# Editing a minibinder against a putative bacterial nucleotidyltransferase

The target was a putative nucleotidyltransferase from bacteria.

Target sequence: MFGLKPAHIDAINQCFAHYPAIERVVVYGSRAKGNYRPGSDIDLTIVDNGLSFGELMRLENELDDLLLPYKIDLSLKRQISNPDLLAHIERVGQLFYDQEKWLDKASKN

Starting minibinder: NRRRRRRRILLAFHGFLRRLRKQRAFNPDEDGELSPEESLALIASMNEAERAAFRQHMSEAIKAA

Predicted complex (target, then binder):
């Protein structure tokens, strides 16, 4: 999915799950469009209800600690003002993480 | 760990610059690295609001490193 190993997607989403303020994360760019290369960035934007910049920095450190073979470009959707970028996310963006679905899946363990 | 802390600060620095480039002139086919020349141009061209955001970003990154 998105040219990523399922285990890597799960590891990334486990990091998001540490932060209850993160409601959803949307993937955009080449991995959402399907024209990615093996080395393409993972372009992610967080839909949240008050994630602090301190929390965002800690999350970025946690993602880096996974030592995955991808560069993750992480942003807060509420901080995006470029209209071309917002239109792109609306047009091609796909759900990468949904907190409710993740918690439902975890509760079946 | 001094090396891990340095890594985290450098990643935050370059991450901010990549996002600034995207904010100014989004190109859906653009991938990855900034050249040193691009990085310097972005730094030199920050307006007041962008520079304030950069300072806050780096302050939080240093605290989290």
């Amino acid at each position: 999915m998105f040219g990523l190993k399922p285990a890597h997607i799960d590891a990334i989403n486990q990091c998001f799950a540490h932060y209850p303020a993160i409601e959803r994360v949307v993937v955009y760019g080449s991995r959402a469009k399907g024209n990615y290369r093996p080395g393409s960035d993972i372009d992610l934007t967080i839909v949240d209800n008050g994630l602090s910049f301190g929390e965002l920095m800690r999350l970025e450190n946690e993602l880096d600690d996974l030592l995955l073979p991808y560069k993750i470009d992480l942003s807060l959707k509420r901080q995006i003002s470029n209209p071309d970028l917002l239109a792109h996310i609306e047009r091609v963006g796909q759900l990468f993480y949904d907190q409710e679905k993740w918690l439902d899946k975890a509760s079946k363990n | 760990n001094r090396r891990r802390r340095r890594r985290r600060i450098l990643l935050a620095f370059h991450g901010f610059l990549r996002r600034l480039r995207k904010q100014r002139a989004f190109n859906p086919d653009e991938d990855g690295e900034l050249s040193p020349e691009e990085s310097l141009a972005l730094i030199a061209s920050m307006n007041e609001a962008e520079r304030a955001a950069f300072r806050q970003h780096m302050s939080e990154a240093i605290k989290a490193a």

All structures and binding changes described here were predicted by computation, not observed in an experiment.

## R4E, L11M and Q23K

Predicted affinity following R4E, L11M and Q23K turned out far lower than for the starting design. All three sat in the binder's first helix, where R4 had formed a salt bridge with target D65, L11 had rested against target D64, and Q23 had hydrogen-bonded to target S81 and N82. The mutant could not be placed reliably on the target. A glutamate facing D65 may have been repelled, but no single edit could be blamed. The start remained the working design.

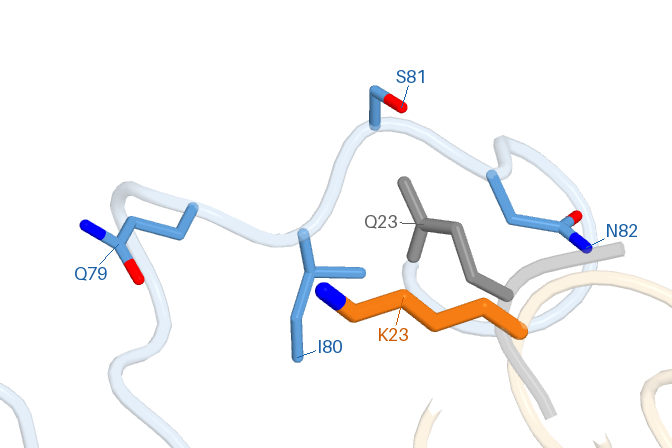
Q23K beside target Q79, I80, S81 and N82, with the old side chain in gray, the new one in orange and target residues in blue. Only one of the repeated predictions is pictured each time, with dashes for its possible hydrogen bonds; the description keeps to bonds found in a majority of the models.

## R4E, E33Y and E60K

Modelled binding, given R4E, E33Y and E60K, dropped sharply. Besides reversing the charge at position 4, these edits removed the binder loop's E33, which had paired with target K71, and changed the third helix's E60, which had lain against target F53. Again no trustworthy complex emerged, and the edits were discarded. R4E was a common suspect, though it was never tested alone.

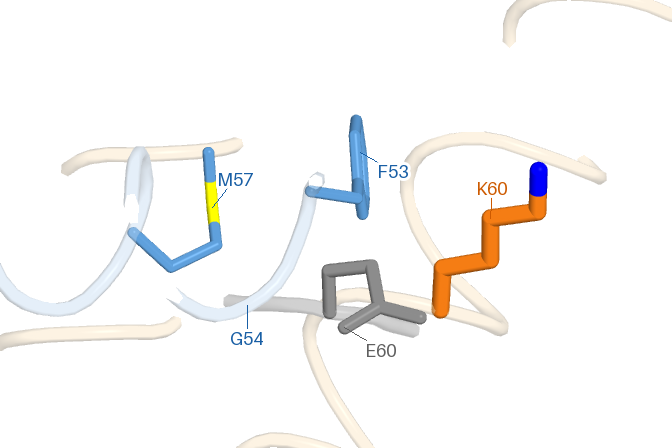
The binder's E60K edit near target F53, G54 and M57.

## G15R

The G15R mutant, set against the working design, was predicted to be a stronger binder. Glycine at this first-helix position had made no lasting contact. Arginine reached target E60, lying against it and forming a salt bridge, so a long, positive side chain appeared to suit this acidic patch. Elsewhere, binder D29 gained a hydrogen bond to target N35, while binder D31 came near the similarly charged target D43. G15R was carried forward.

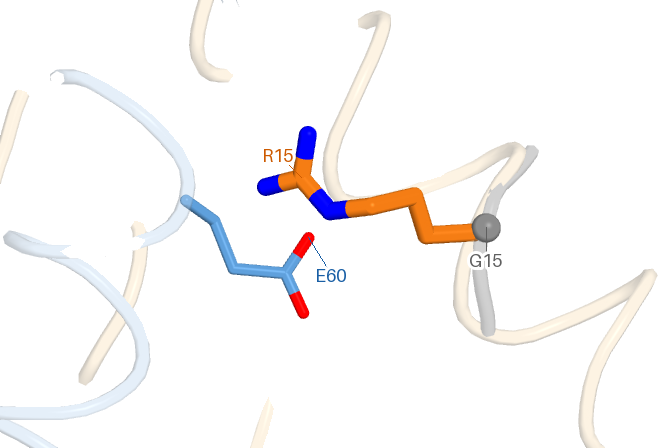
G15R with target E60.

## F13L, A52R and H57E

Once F13L, A52R and H57E were in the sequence, computed affinity was lower. Binder positions 13 and 52, in the first and third helices, made no steady contact before or after. In the third helix, H57 had leaned on target M57, whereas E57 met target F53. Binder E60 gained contact with target G54, but binder L11 left target D64, and binder D31 loosened its hold on target S40 and D41. Those losses may have contributed, and none of the edits was kept.

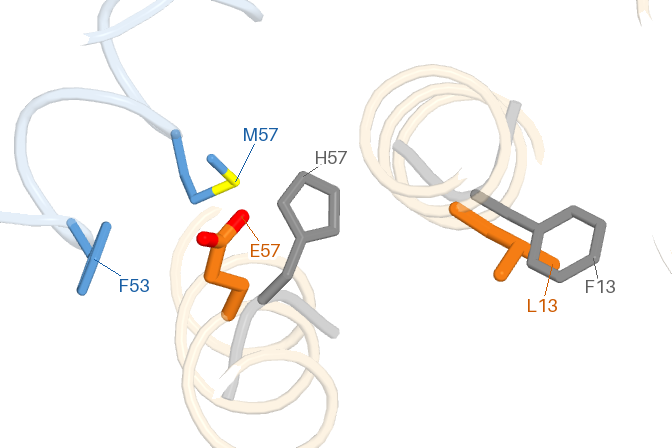
H57E and F13L, with target F53 and M57.

## D31N

Predicted affinity following D31N turned out about the same. In the binder's loop, D31 had hydrogen-bonded to target S40 and the backbone of target D41, while sitting near the negative charges of target D41 and D43. Asparagine held no steady contact. Relief from repulsion may have offset the lost bonds, and the working design retained D31.

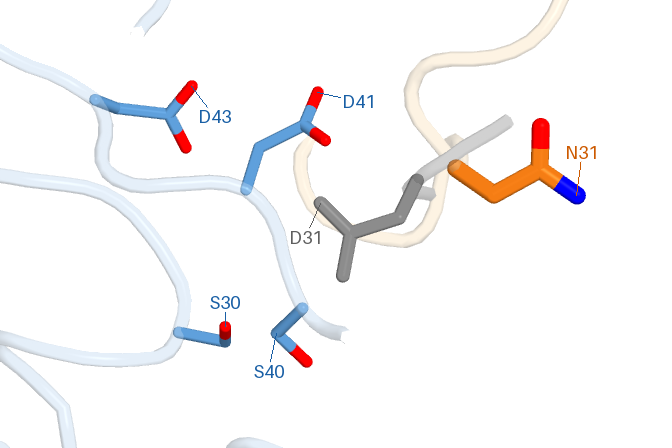
D31N among target S30, S40, D41 and D43.

## A25E, P28E and S39Q

With A25E, P28E and S39Q, modelled binding rose. The loop's P28 had only grazed the target, but E28 formed salt bridges with target K33 and R91 and settled against target H88 with a hydrogen bond. Loop position 25 still only brushed target N82, and position 39, in the second helix, stayed out of the interface.

Binder Q23 also gained a hydrogen bond to target S81, while binder D29 and D31 lost their contacts with target N35 and S40, respectively. An acid reaching a basic patch was the likeliest explanation, although this mutant did not isolate it. All three edits joined the working design.

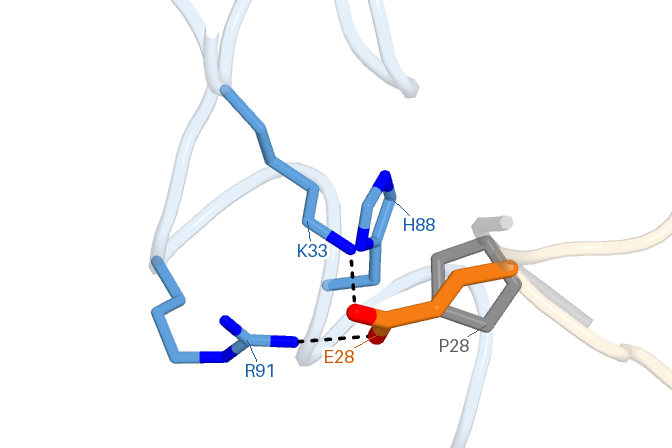
P28E with target K33, H88 and R91.

## R5A

The R5A mutant was predicted to bind about as well as the working design. Neither arginine nor alanine at this first-helix position engaged the target, suggesting that this positive charge contributed little. The edit was not kept.

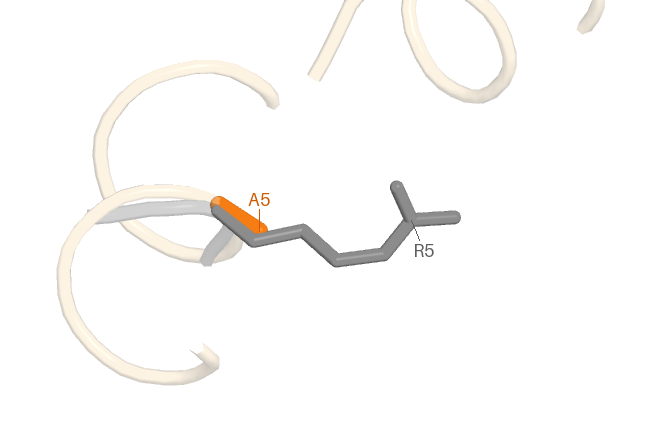
R5A, with no target residue close enough to draw.

## E37D

Once E37D was in place, expected affinity was essentially unchanged. The edit shortened an acidic side chain in the second helix, and neither version had a steady partner on the target. The binder kept E37.

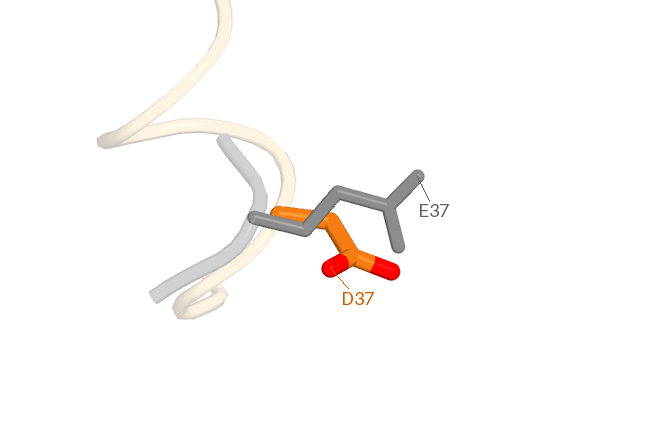
E37D, with no target residue near enough to be shown.

## F13L, A53K and H57E

Computed affinity following F13L, A53K and H57E turned out roughly unchanged. Binder position 13 remained out of contact, while K53 in the third helix made a hydrogen bond to target Q79 that alanine could not offer. As before, position 57 switched from target M57 to F53, binder E60 met target G54, and binder L11 left target D64. Gains and losses may have balanced, and the working design stood.

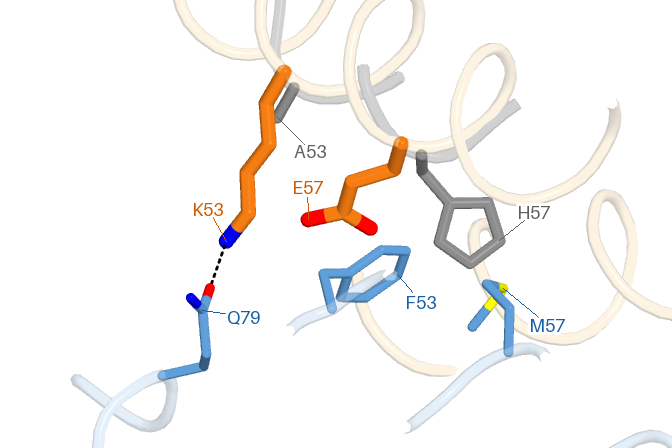
H57E and A53K near target F53, M57 and Q79.

## D31L

Predicted binding, given D31L, dropped. In the current working design, the loop's D31 formed a salt bridge with target R37, though it remained near the acidic target D41. Leucine only skimmed target Y28, G29, D41 and D43. Binder E33 gained packing against target K71, and binder Q56 lost touch with target F53.

Since asparagine had been tolerated in an earlier design, the trouble may have been a hydrophobic group in polar surroundings, the loss of the newer salt bridge, or both. The edit was set aside.

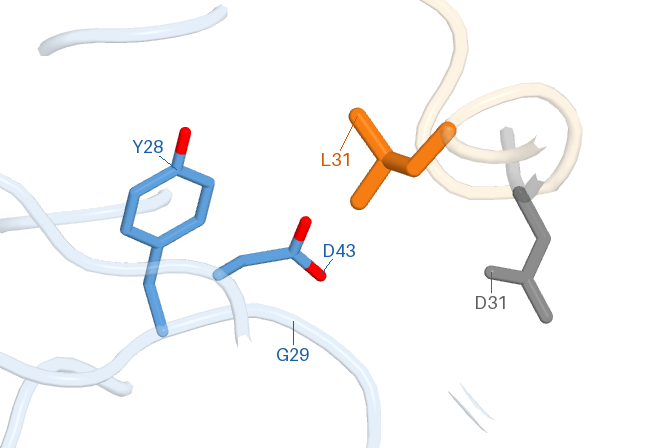
D31L near target Y28, G29 and D43, with the old binder laid onto the new pose.

## R15G

The R15G mutant, compared with the working design, was a weaker binder in the prediction. Restoring glycine to the first helix removed the side chain that lay against target E60 and left no contact in its place. This agreed with the earlier gain from G15R, and R15 stayed.

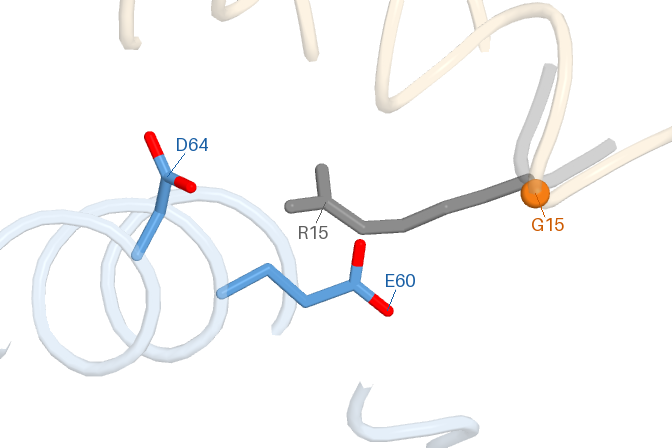
R15G beside target E60 and D64.

## L11R, Q23N and A61V

Once L11R, Q23N and A61V were in the sequence, predicted affinity was far lower. Two changes looked helpful locally: R11 in the first helix added a salt bridge with target D64, and V61 in the third met target M57 more fully than alanine had.

However, binder Q23 had hydrogen-bonded with target Q79, S81 and N82, largely through backbone atoms, and the shorter asparagine hardly reached that segment. Losing this network was a plausible cause, though the other edits could not be cleared. All three were dropped.

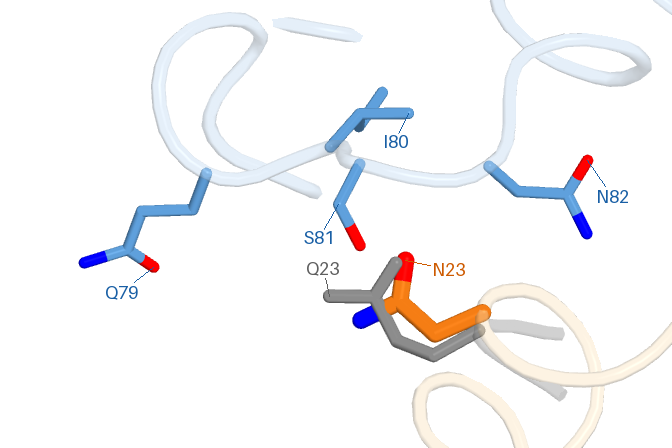
Q23N alongside target Q79, I80, S81 and N82.

## E33D

Modelled affinity following E33D came out about level. The shorter acid in the binder's loop preserved the salt bridge with target K71, so this pairing seemed to tolerate either length. E33 remained in the working design.

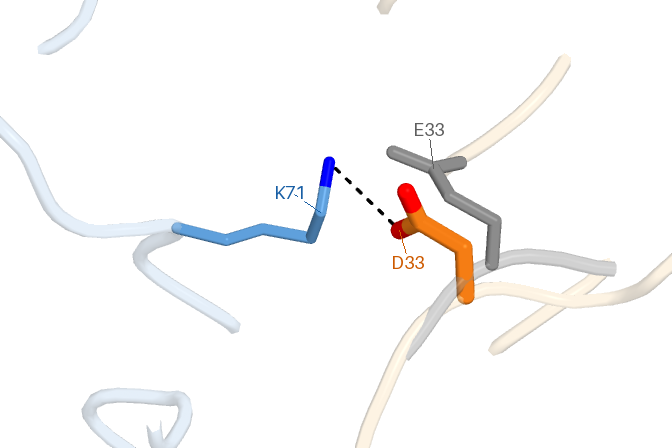
E33D with target K71.

## H57D

Given H57D, computed binding fell. This third-helix position traded contact with target M57 for F53, and binder Q56 lost its own contact with F53. New contacts from binder R18 to target K71 and from binder D31 to target S40 evidently did not compensate. A short, charged side chain may be a poor match for this hydrophobic patch, and the edit was not kept.

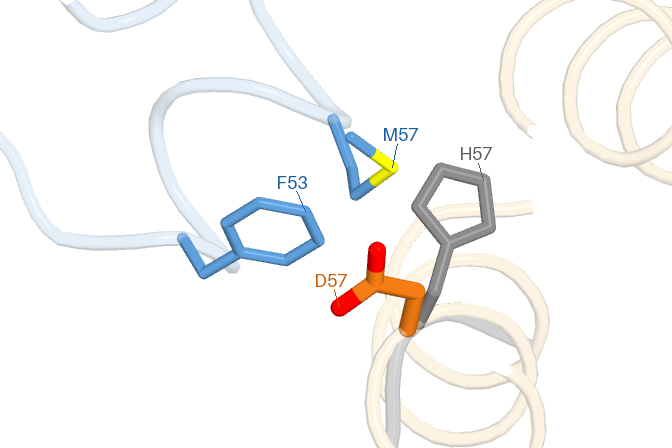
H57D near target F53 and M57.

## F26G

The F26G mutant, set against the working design, was predicted to be a roughly equivalent binder. The loop's phenylalanine had rested on target L85 and H88, while glycine barely reached target N82 and L85. Binder K22, Q23 and E28 also lost hydrogen bonds to target N82, S81 and H88, respectively. The contacts did not explain why these losses cost so little. F26 was retained.

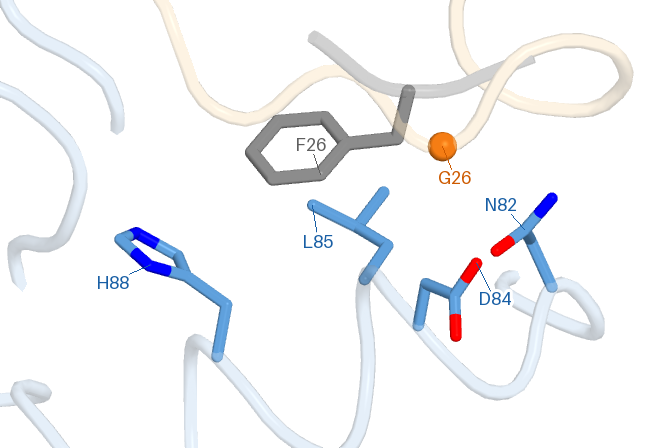
F26G among target N82, D84, L85 and H88.

## F26Y, A53K and H57E

Once F26Y, A53K and H57E were in place, expected affinity was higher. In the loop, tyrosine kept the ring against target L85 and H88 and added a hydrogen bond to H88. In the third helix, K53 only brushed target Q79, E57 moved from target M57 to F53, and binder E60 gained target G54. Binder L11 and Q56 lost contact with target D64 and F53, respectively.

A53K and H57E had made little difference alongside F13L, which pointed toward the tyrosine without proving that it acted alone. All three edits were carried forward.

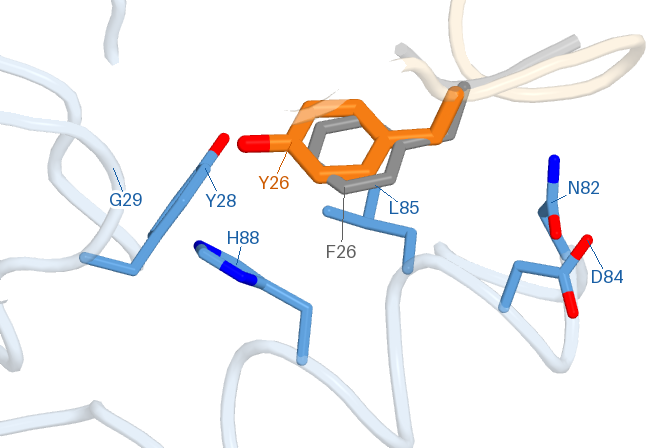
F26Y with target Y28, G29, N82, D84, L85 and H88.

## E28W

Predicted affinity following E28W turned out lower. Tryptophan in the binder's loop spread across target Y28, L85 and H88 and still hydrogen-bonded to H88, but gave up the salt bridges with target K33 and R91. Binder Y26 lost its hold on H88, and binder R15 lost a salt bridge with target D64.

Gains elsewhere, including a salt bridge from binder R7 to D64, did not make up the difference. Bulk seemed a poor substitute for charge here, and E28 stayed.

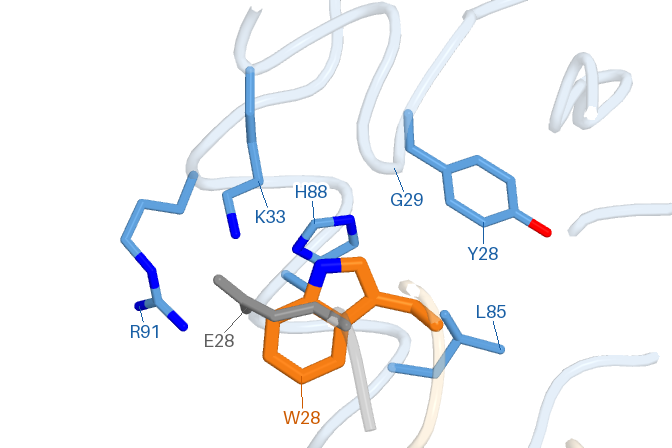
The binder's E28W edit among target Y28, G29, K33, L85, H88 and R91.

## E28Q

Modelled binding, given E28Q, dropped. Glutamine is nearly the same shape as glutamate but neutral, making this a cleaner test of charge. It still touched target H88 and hydrogen-bonded to target K33, but the salt bridges were gone. Binder D29 and R15 also lost their bridges to target K33 and D64, respectively, while binder Q23 gained contact with target I80. The result suggested that the negative charge itself mattered, and E28 was kept.

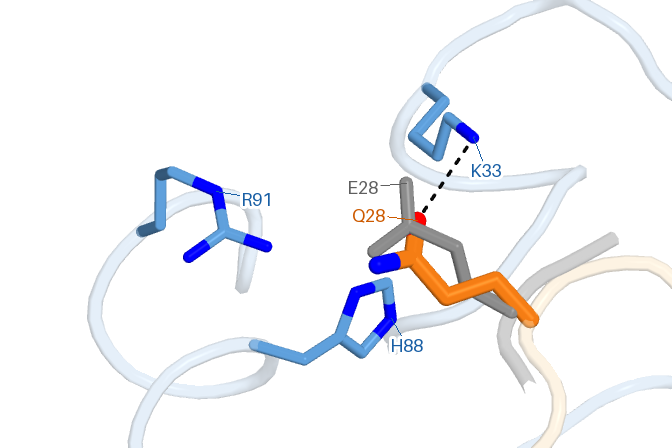
E28Q with target K33, H88 and R91.

## R7M, R8N and E28L

The mutant carrying R7M, R8N and E28L was predicted to be a far weaker binder than the working design. In the first helix, R7 had only grazed target D64, but R8 had lain against target N61 and paired with target D65. The loop's E28 had bridged target K33 and R91. No dependable bound arrangement was found, so the new contacts were unknown. Removing charge pairs from separate parts of the interface may have been too much, and the edits were discarded.

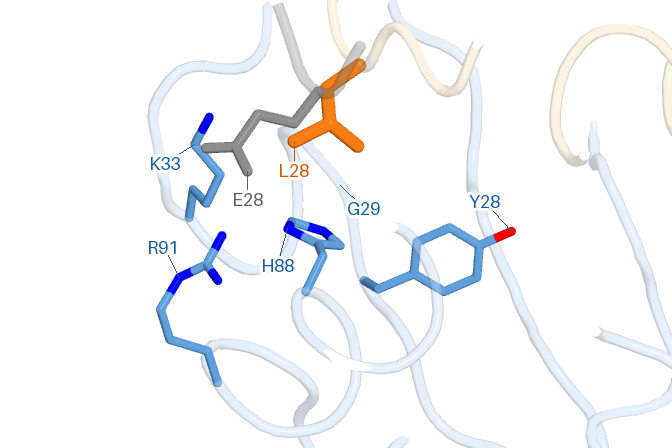
The binder's E28L edit near target Y28, G29, K33, H88 and R91.

## What this target wants from a binder

The best design carried G15R, A25E, F26Y, P28E, S39Q, A53K and H57E. It was predicted to bind far better than the start, with a confidently modelled interface.

Final sequence: NRRRRRRRILLAFHRFLRRLRKQREYNEDEDGELSPEEQLALIASMNEAERAKFRQEMSEAIKAA

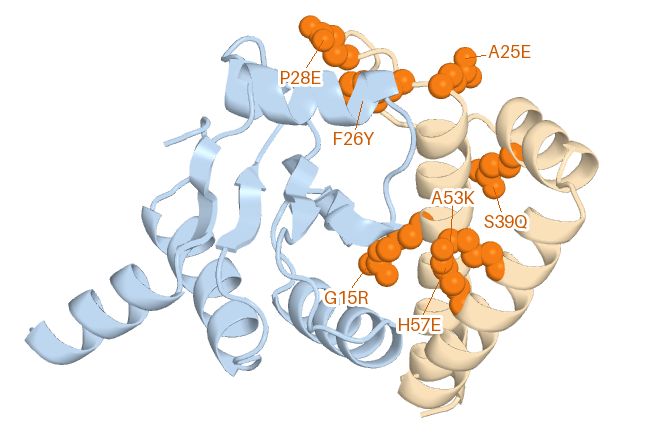
The whole final complex, with the target in pale blue, the binder in pale orange and side chains that differ from the start as orange spheres.

The predictions favored long, positive side chains on the binder's first helix wherever they could reach target acids. R15, paired with target E60 and D64, had the clearest support, since adding it helped and removing it hurt. Binder R8 met target D65, R18 met target D41 and D73, and K22 met target D43 and D73. Binder Q23 supplied hydrogen bonds to target Q79, S81 and N82.

In the binder's loop, the predictions favored an acid at position 28, facing target K33 and R91. Binder D29, D31 and E33 paired with target K33, R37 and K71, respectively, with asparagine tolerated at 31 in an earlier design and aspartate tolerated at 33. Tyrosine at 26 suited target L85 and H88, although the glycine mutant suggested that a ring was not essential.

The third helix covered target F53, G54, M57 and R58 through binder E57, E60, A61 and A64, using side-chain packing rather than charge pairs. Glutamate at 57 was never shown to help alone.

The predictions argued against neutral replacements for binder E28, leucine at 31, aspartate at 57 and glycine at 15. Reversing the charge at binder position 4 or replacing R8 or Q23 also looked risky, though those edits came only in combinations. Single edits away from the interface, at binder positions 5 and 37, left predicted binding about where it was.